# Substitutions in a nanobody against an arabinanase C-terminal domain-containing protein

The target is the extracellular endo-alpha-(1->5)-L-arabinanase C-terminal domain-containing protein from Bacteroidota.

Target sequence, possibly one domain of the protein: MLVLASFTTTSNSNAKKILGTWSYEVPDAPYDYQEGDLIFEKADGELNGYAKIGGYKTEVDNLVVDGKNVTFSMYVEETEVEFDLEFDKKSFKGTVSYVEGTLDISGSKK

Starting nanobody, numbered sequentially rather than by an antibody scheme: QVQLQESGGGLVQAGGSLRLSCAASGRSLSFYSIGWFRQAPGKEREFVATVSWDNGSIVYADFVKGRFTLSRDNAKNMVYLQMNSLKPEDTAVYYCGAIKFFFSSPSVENVSYWGQGTQVTVSS

This is the structural model for those sequences.
Amino acid sequence: MLVLASFTTTSNSNAKKILGTWSYEVPDAPYDYQEGDLIFEKADGELNGYAKIGGYKTEVDNLVVDGKNVTFSMYVEETEVEFDLEFDKKSFKGTVSYVEGTLDISGSKK
Amino acid sequence: QVQLQESGGGLVQAGGSLRLSCAASGRSLSFYSIGWFRQAPGKEREFVATVSWDNGSIVYADFVKGRFTLSRDNAKNMVYLQMNSLKPEDTAVYYCGAIKFFFSSPSVENVSYWGQGTQVTVSS
């Protein structure tokens, strides 16, 4: 049985800035997927994340925080989706990429 | 996550009509276009018609030429294929299929979920 390793990059001062719950919008997604929450939290000294999207809770994988830029992936309907976000104070903007396309995403601190 | 169940197939004389039904279930239907494909004996499975569950947009294969009409019932999560003016060459197993929303082409290789199929036989 092969298990994919999940890598989370932690421990810089910018990681603290994304902690908490963020509401987001993806206006060009199907209607059930146009909004949700992104949650970033520390557990046992590690930065972790998950999303509430499409009626599901989905773990964030490959989380990298580099200054204001945050990248990670997750699976939506068995499709790997890559997030590339730029955080600024209580908001963020960026893209969500699939194999066949890219959609715009924006969000704000709850 | 999506389950599809076809019904309505059968034997019909040329010139006749049949209505196929596909019952769709799952929490994620809006992520898909759902519709019909067919496979005649000795041939490759081919696209017939799909409807986007998100916005209701319908796409038909060129060979349909208005003889088949796709519709859906959102309340019952049903997709219907009304087939009129049937010809012997329409004889095939008809499959309901679901394609993720981000594929621009309703092609067989992009189908994520299939039903079990229902036989349509058109006699001359």

All structures and binding effects described here are computed predictions, not measurements.

## D54I

Binder Asp54, in CDR2, rests against target Pro30 and hydrogen-bonds to the backbone of target Tyr31. Replacing it with isoleucine is predicted to be very harmful, so the starting design remains the running best. The mutant has no reliable bound position, plausibly because isoleucine cannot supply that hydrogen bond.

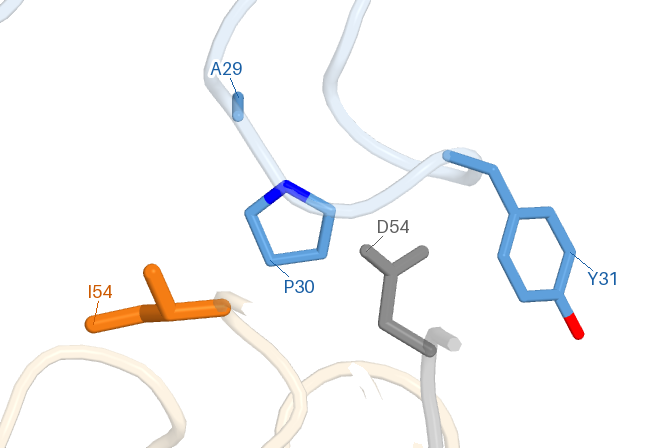
D54I laid onto the earlier pose, with the old side chain in gray, the new one in orange, and target Ala29, Pro30 and Tyr31 in blue. The close-ups each come from a single predicted structure, whose polar contacts are dashed; the discussion ignores those that don't recur across predictions.

## F101I

In CDR3, binder Phe101 lies against target Pro30 and Tyr98. The isoleucine mutant is a far poorer predicted binder and is dropped. It cannot be placed confidently on the target, which suggests that hydrophobicity alone is insufficient here and that the flat ring matters.

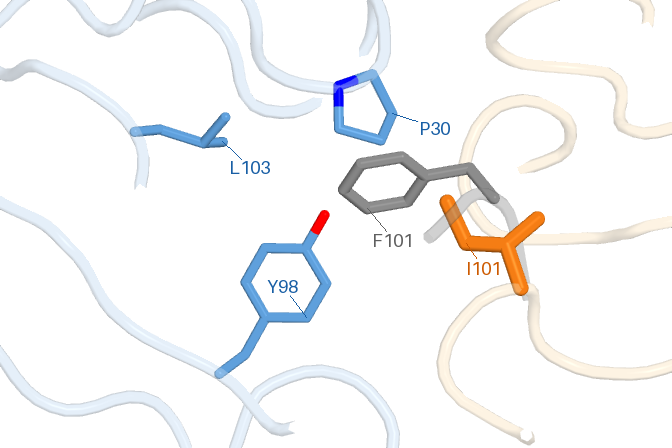
F101I with target Pro30, Tyr98 and Leu103.

## D54H

Histidine takes the place of binder Asp54, the partner of target Pro30 and the Tyr31 backbone. This is predicted to strengthen binding, and the mutant becomes the running best.

His54 keeps both interactions and also presses against target Tyr31. Elsewhere, binder Phe31 gains contact with target Pro30, and binder Phe102 with target Val76 and Val81. Closer seating may explain the gain, as may removing a negative charge near an acidic surface.

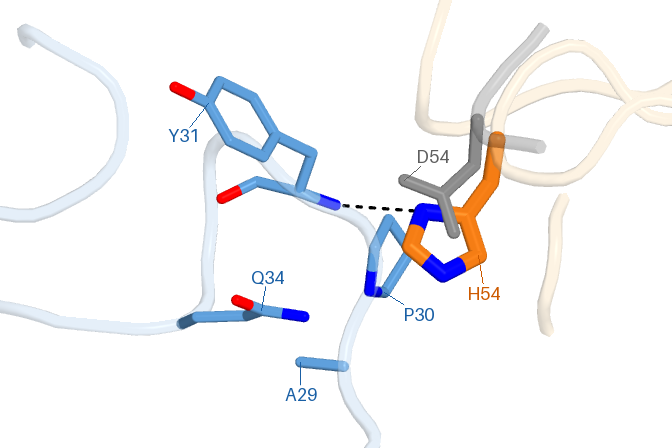
D54H with target Ala29, Pro30, Tyr31 and Gln34.

## S28A + H54D + S57D + F103Y

Binder Ser28 hydrogen-bonds to target Tyr33 and Glu77, while binder His54 engages target Pro30 and Tyr31. Of the other two binder residues, Ser57 has no lasting contact and Phe103 only grazes target Glu100. Together, the substitutions are predicted to weaken binding greatly, and none is kept.

Ala28 touches both of serine's partners without the hydrogen bonds, Asp57 stays free, and Tyr103 leans on target Glu100. The extra packing that arrived with His54 disappears. Lost contacts and two added negative charges could all contribute.

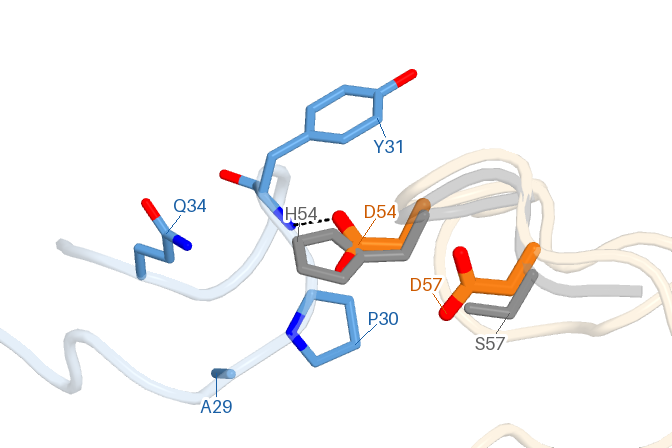
H54D and S57D with target Ala29, Pro30, Tyr31 and Gln34.

## K100S

Binder Lys100, in CDR3, hydrogen-bonds to target Thr79 and the backbone of target Glu77. Shortening it to serine is predicted to be helpful, so K100S joins D54H in the running best.

Ser100 makes no persistent target contact, and binder Ser28 loses its bond to target Tyr33, so the contacts do not explain the gain. Perhaps immobilizing and desolvating the lysine costs more than its hydrogen bonds return.

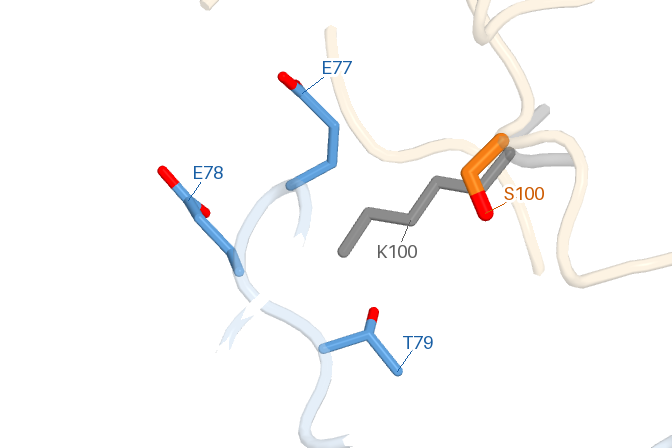
K100S with target Glu77, Glu78 and Thr79.

## F31Y

This substitution adds a hydroxyl to binder Phe31, a CDR1 residue nestled among target Pro30, Tyr33, Val76 and Glu77. It is predicted to be severely damaging and is not carried forward.

The tyrosine hydrogen-bonds to target Thr79 and the Val76 backbone but gives up packing against Pro30 and Val76. Binder Arg27, Ser28 and Ser30 gain contacts, while binder Tyr32 loses its bond to target Glu77 and binder Phe101 leaves target Leu103. Accommodating the hydroxyl probably shifts the interface away from a better nonpolar fit.

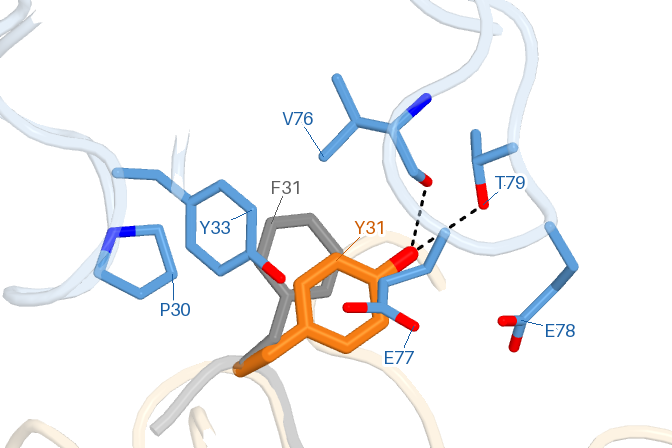
F31Y with target Pro30, Tyr33, Val76, Glu77, Glu78 and Thr79.

## F103Y

Binder Phe103, which brushes target Glu100, becomes tyrosine on its own. The substitution is predicted to be harmless but brings no clear gain, so the running best stands. Tyr103 lies against target Val99 and Glu100, contacts that apparently add little. This also makes F103Y an unlikely main cause of the loss in the earlier combination.

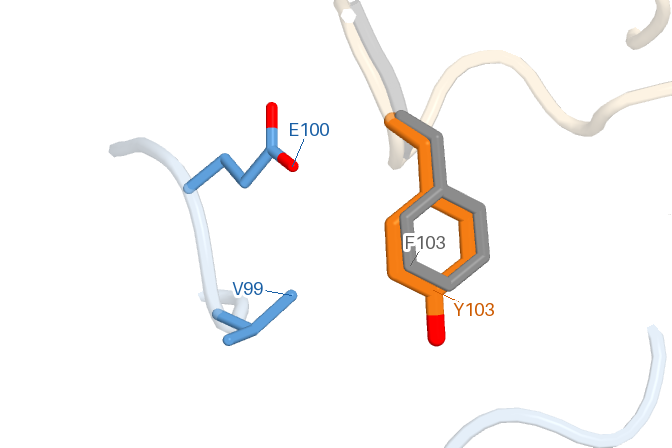
F103Y with target Val99 and Glu100.

## S30L + Y32T + F102W + F103Y

Binder Ser30 and Tyr32 hydrogen-bond to target Asp32 and Glu77, respectively. Binder Phe102 sits on target Val76, Thr79, Val81 and Tyr98, and its neighbor Phe103 skims target Glu100. The combined mutant is a much poorer predicted binder and is set aside.

No dependable complex emerges. Removing two partners of acidic residues while enlarging a well-seated ring could explain this, but the effects cannot be separated.

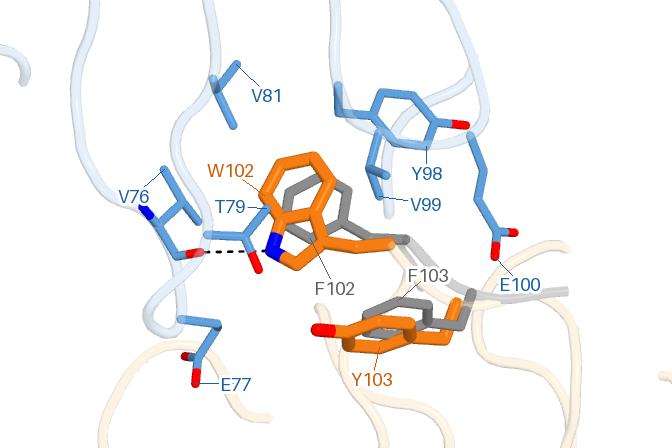
F102W and F103Y with target Val76, Glu77, Thr79, Val81, Tyr98, Val99 and Glu100.

## S28N + H54G + F101M + F102K

In the running best, binder Ser28 bonds to target Glu77, and binder His54 touches target Pro30. Binder Phe101 spans target Pro30 and Leu103, while binder Phe102 covers target Val76, Thr79, Val81 and Tyr98. Changing all four is predicted to be highly damaging, and the running best is unchanged.

The binding geometry becomes uncertain. Lysine on a largely nonpolar patch is a reasonable suspect, though no mutant tests it alone.

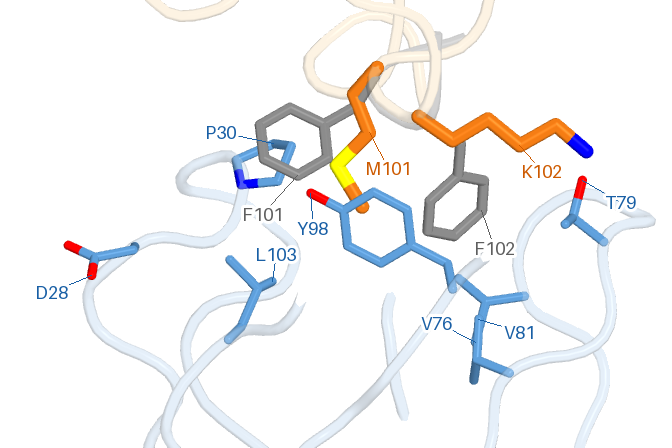
F102K and F101M laid onto the earlier pose, with target Asp28, Pro30, Val76, Thr79, Val81, Tyr98 and Leu103.

## F103I

Isoleucine replaces binder Phe103 at its glancing contact with target Glu100. This is predicted to be tolerated, with essentially no change, and is not adopted. Ile103 makes an equally faint contact, and binder His54 loses its packing against target Pro30. Position 103 does not appear to need an aromatic ring.

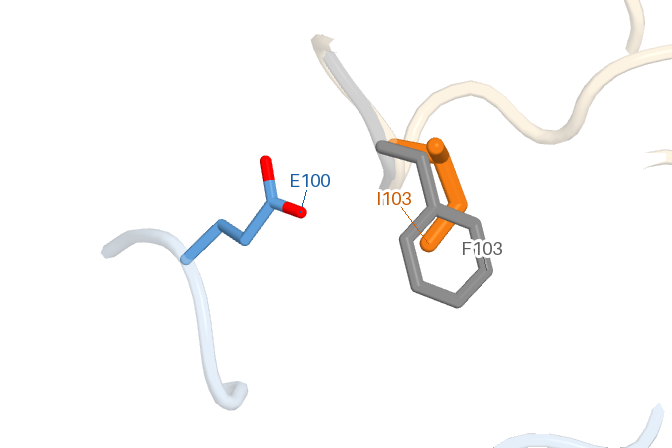
F103I with target Glu100.

## H54N + S57D + F103H + S104T

Binder His54 touches target Pro30, and binder Ser57 has no stable partner. Target Glu100 is lightly brushed by binder Phe103 and hydrogen-bonded by both the backbone and side chain of binder Ser104. The mutant is a better predicted binder, and all four substitutions enter the running best alongside K100S.

Asn54 contacts target Pro30 and bonds to the Tyr31 backbone. His103 adds a hydrogen bond to target Glu100, Thr104 preserves both of serine's bonds, and Asp57 remains unengaged. Better polar pairing at these two sites is a likely reason, but the credit belongs to the set.

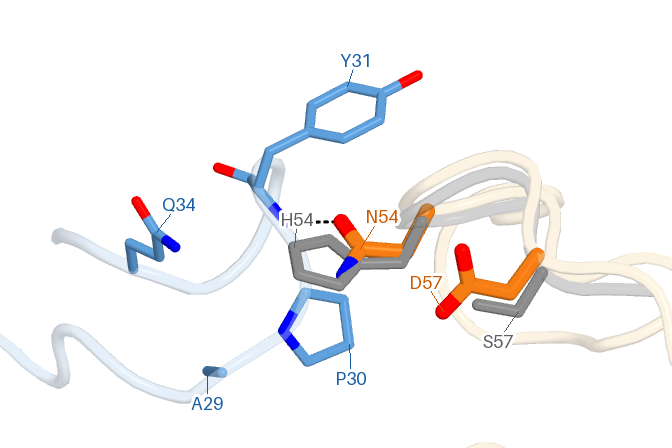
H54N and S57D with target Ala29, Pro30, Tyr31 and Gln34.

## R27W + F31V + W53V + F101W

Binder Arg27 bonds to the backbone of target Gly55 and lies along target Tyr56, while binder Trp53 just reaches target Tyr31. Binder Phe31 contacts target Pro30, Tyr33, Val76 and Glu77, and binder Phe101 meets target Pro30 and Leu103. These substitutions are predicted to weaken binding sharply and are discarded.

The mutant has no convincing placement. Resizing both rings around target Pro30 may spoil the fit, and losing the arginine could add to that.

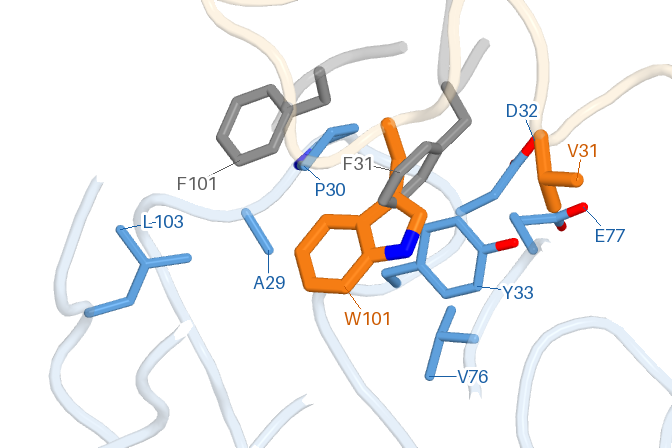
F101W and F31V with target Ala29, Pro30, Asp32, Tyr33, Val76, Glu77 and Leu103.

## F31R

Here arginine replaces binder Phe31 among target Pro30, Tyr33, Val76 and Glu77. The result is a far poorer predicted binder, so phenylalanine stays. There is no trustworthy bound structure to inspect. Despite the acidic residues nearby, this spot probably needs nonpolar packing that a charged group cannot provide.

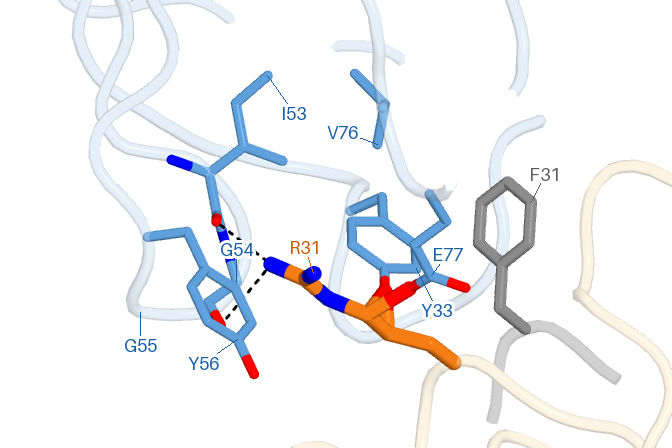
F31R with target Tyr33, Ile53, Gly54, Gly55, Tyr56, Val76 and Glu77.

## F102I

Binder Phe102 bridges the target strand residues Val76, Thr79, Val81 and Tyr98. Isoleucine here is predicted to be harmful and is not retained. It reaches target Thr79 and Tyr98 but neither valine, and binder Phe31 loses target Pro30. Although binder Ser28 and Phe101 each gain a contact, the smaller side chain seems unable to cover the whole patch.

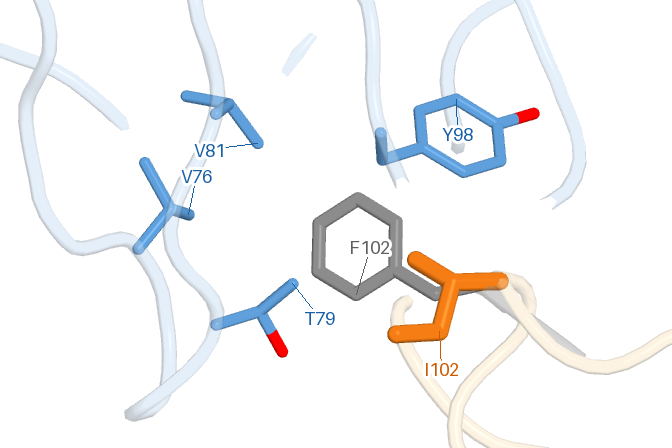
F102I with target Val76, Thr79, Val81 and Tyr98.

## F101Y

Binder Phe101, in contact with target Pro30 and Leu103, gains a hydroxyl. The substitution is predicted to weaken binding, leaving the running best as it is. Tyr101 keeps target Pro30 and bonds to the backbone of target Asp28, but loses Leu103. As at binder position 31, a new hydrogen bond apparently fails to repay lost nonpolar contact.

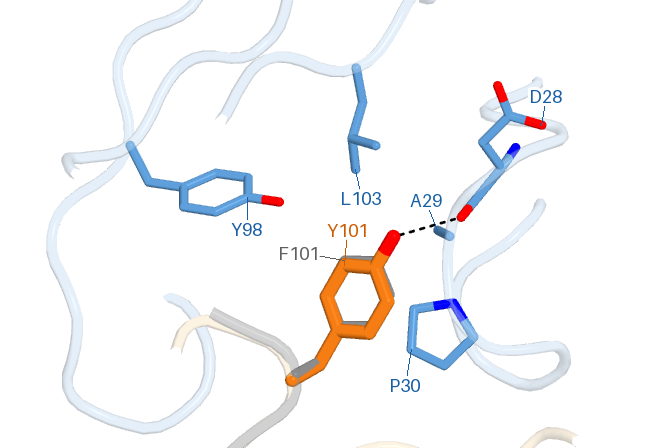
F101Y with target Asp28, Ala29, Pro30, Tyr98 and Leu103.

## S30N + Y32L + F101I + T104A

Binder Ser30, Tyr32 and Thr104 hydrogen-bond to target Asp32, Glu77 and Glu100, respectively, and binder Phe101 rests on target Pro30 and Leu103. The combination is predicted to be very damaging and is dropped.

Its position on the target is unresolved. F101I alone carries a large predicted penalty in the starting design and might suffice here, so this says little about the other three substitutions.

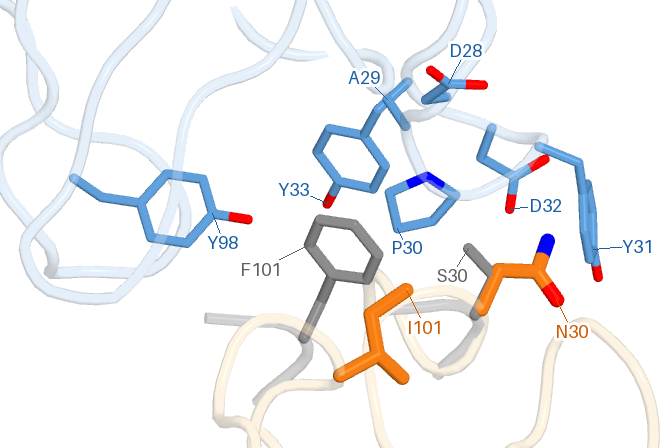
S30N and F101I laid onto the earlier pose, with target Asp28, Ala29, Pro30, Tyr31, Asp32, Tyr33 and Tyr98.

## F31L

Leucine takes over from binder Phe31, which touches target Pro30, Tyr33, Val76 and Glu77. It is predicted to be tolerated, with no clear advantage, so the running best keeps phenylalanine.

Leu31 retains all four contacts. Binder Ser28 gains a hydrogen bond to target Tyr33, and binder Tyr113 and the Gln1 backbone gain bonds to target Glu77. Set beside tyrosine and arginine, leucine suggests that nonpolar bulk matters more here than aromaticity.

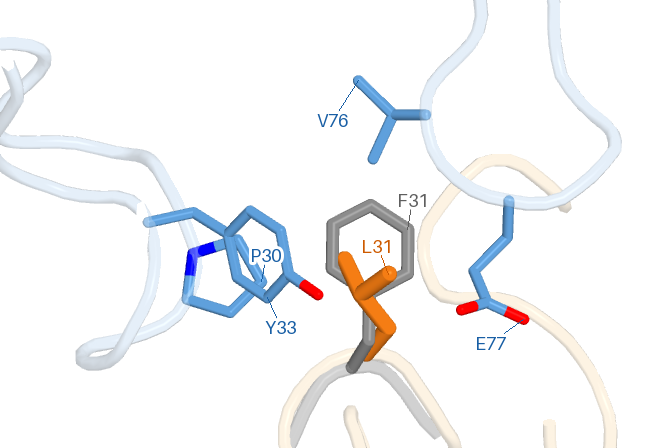
F31L with target Pro30, Tyr33, Val76 and Glu77.

## What this target wants from a binder

The overall best design is D54N + S57D + K100S + F103H + S104T, a far better predicted binder than the start, with a confidently modelled interface.

Final sequence: QVQLQESGGGLVQAGGSLRLSCAASGRSLSFYSIGWFRQAPGKEREFVATVSWNNGDIVYADFVKGRFTLSRDNAKNMVYLQMNSLKPEDTAVYYCGAISFFHTSPSVENVSYWGQGTQVTVSS

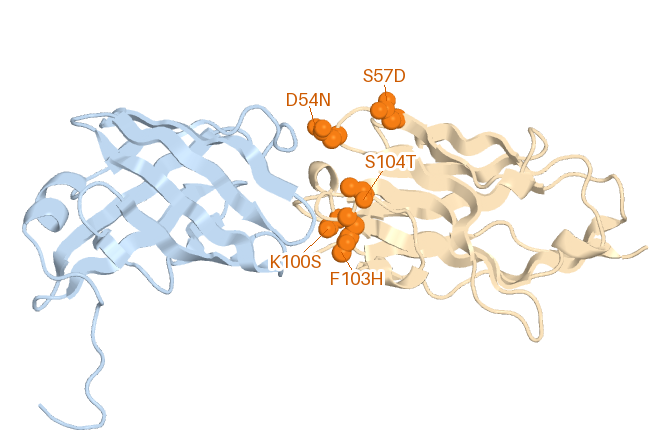
The final complex, with the target in pale blue, the binder in pale orange, and side chains that differ from the start as orange spheres.

The predictions favor a nonpolar core of binder residues 31, 101 and 102, covering target Pro30, Tyr33, Val76, Val81, Tyr98 and Leu103. Position 31 accepts phenylalanine or leucine, while phenylalanine is the best residue tried at 101 and 102.

Around that core, they favor polar partners. Binder position 54 suits histidine or asparagine near the target Tyr31 backbone, and binder His103 and Thr104 pair with target Glu100, although 103 is permissive. Binder Arg27, Ser28, Ser30 and Tyr32 supply hydrogen bonds to target Gly55, Asp32 and Glu77, and seem worth keeping, though they are changed only in combinations. At binder position 100, serine is preferred to lysine.

The predictions argue against tyrosine or arginine at binder position 31, tyrosine at 101, and isoleucine at 54, 101 or 102. In the core, they favor preserving nonpolar packing over trading it for extra hydrogen bonds.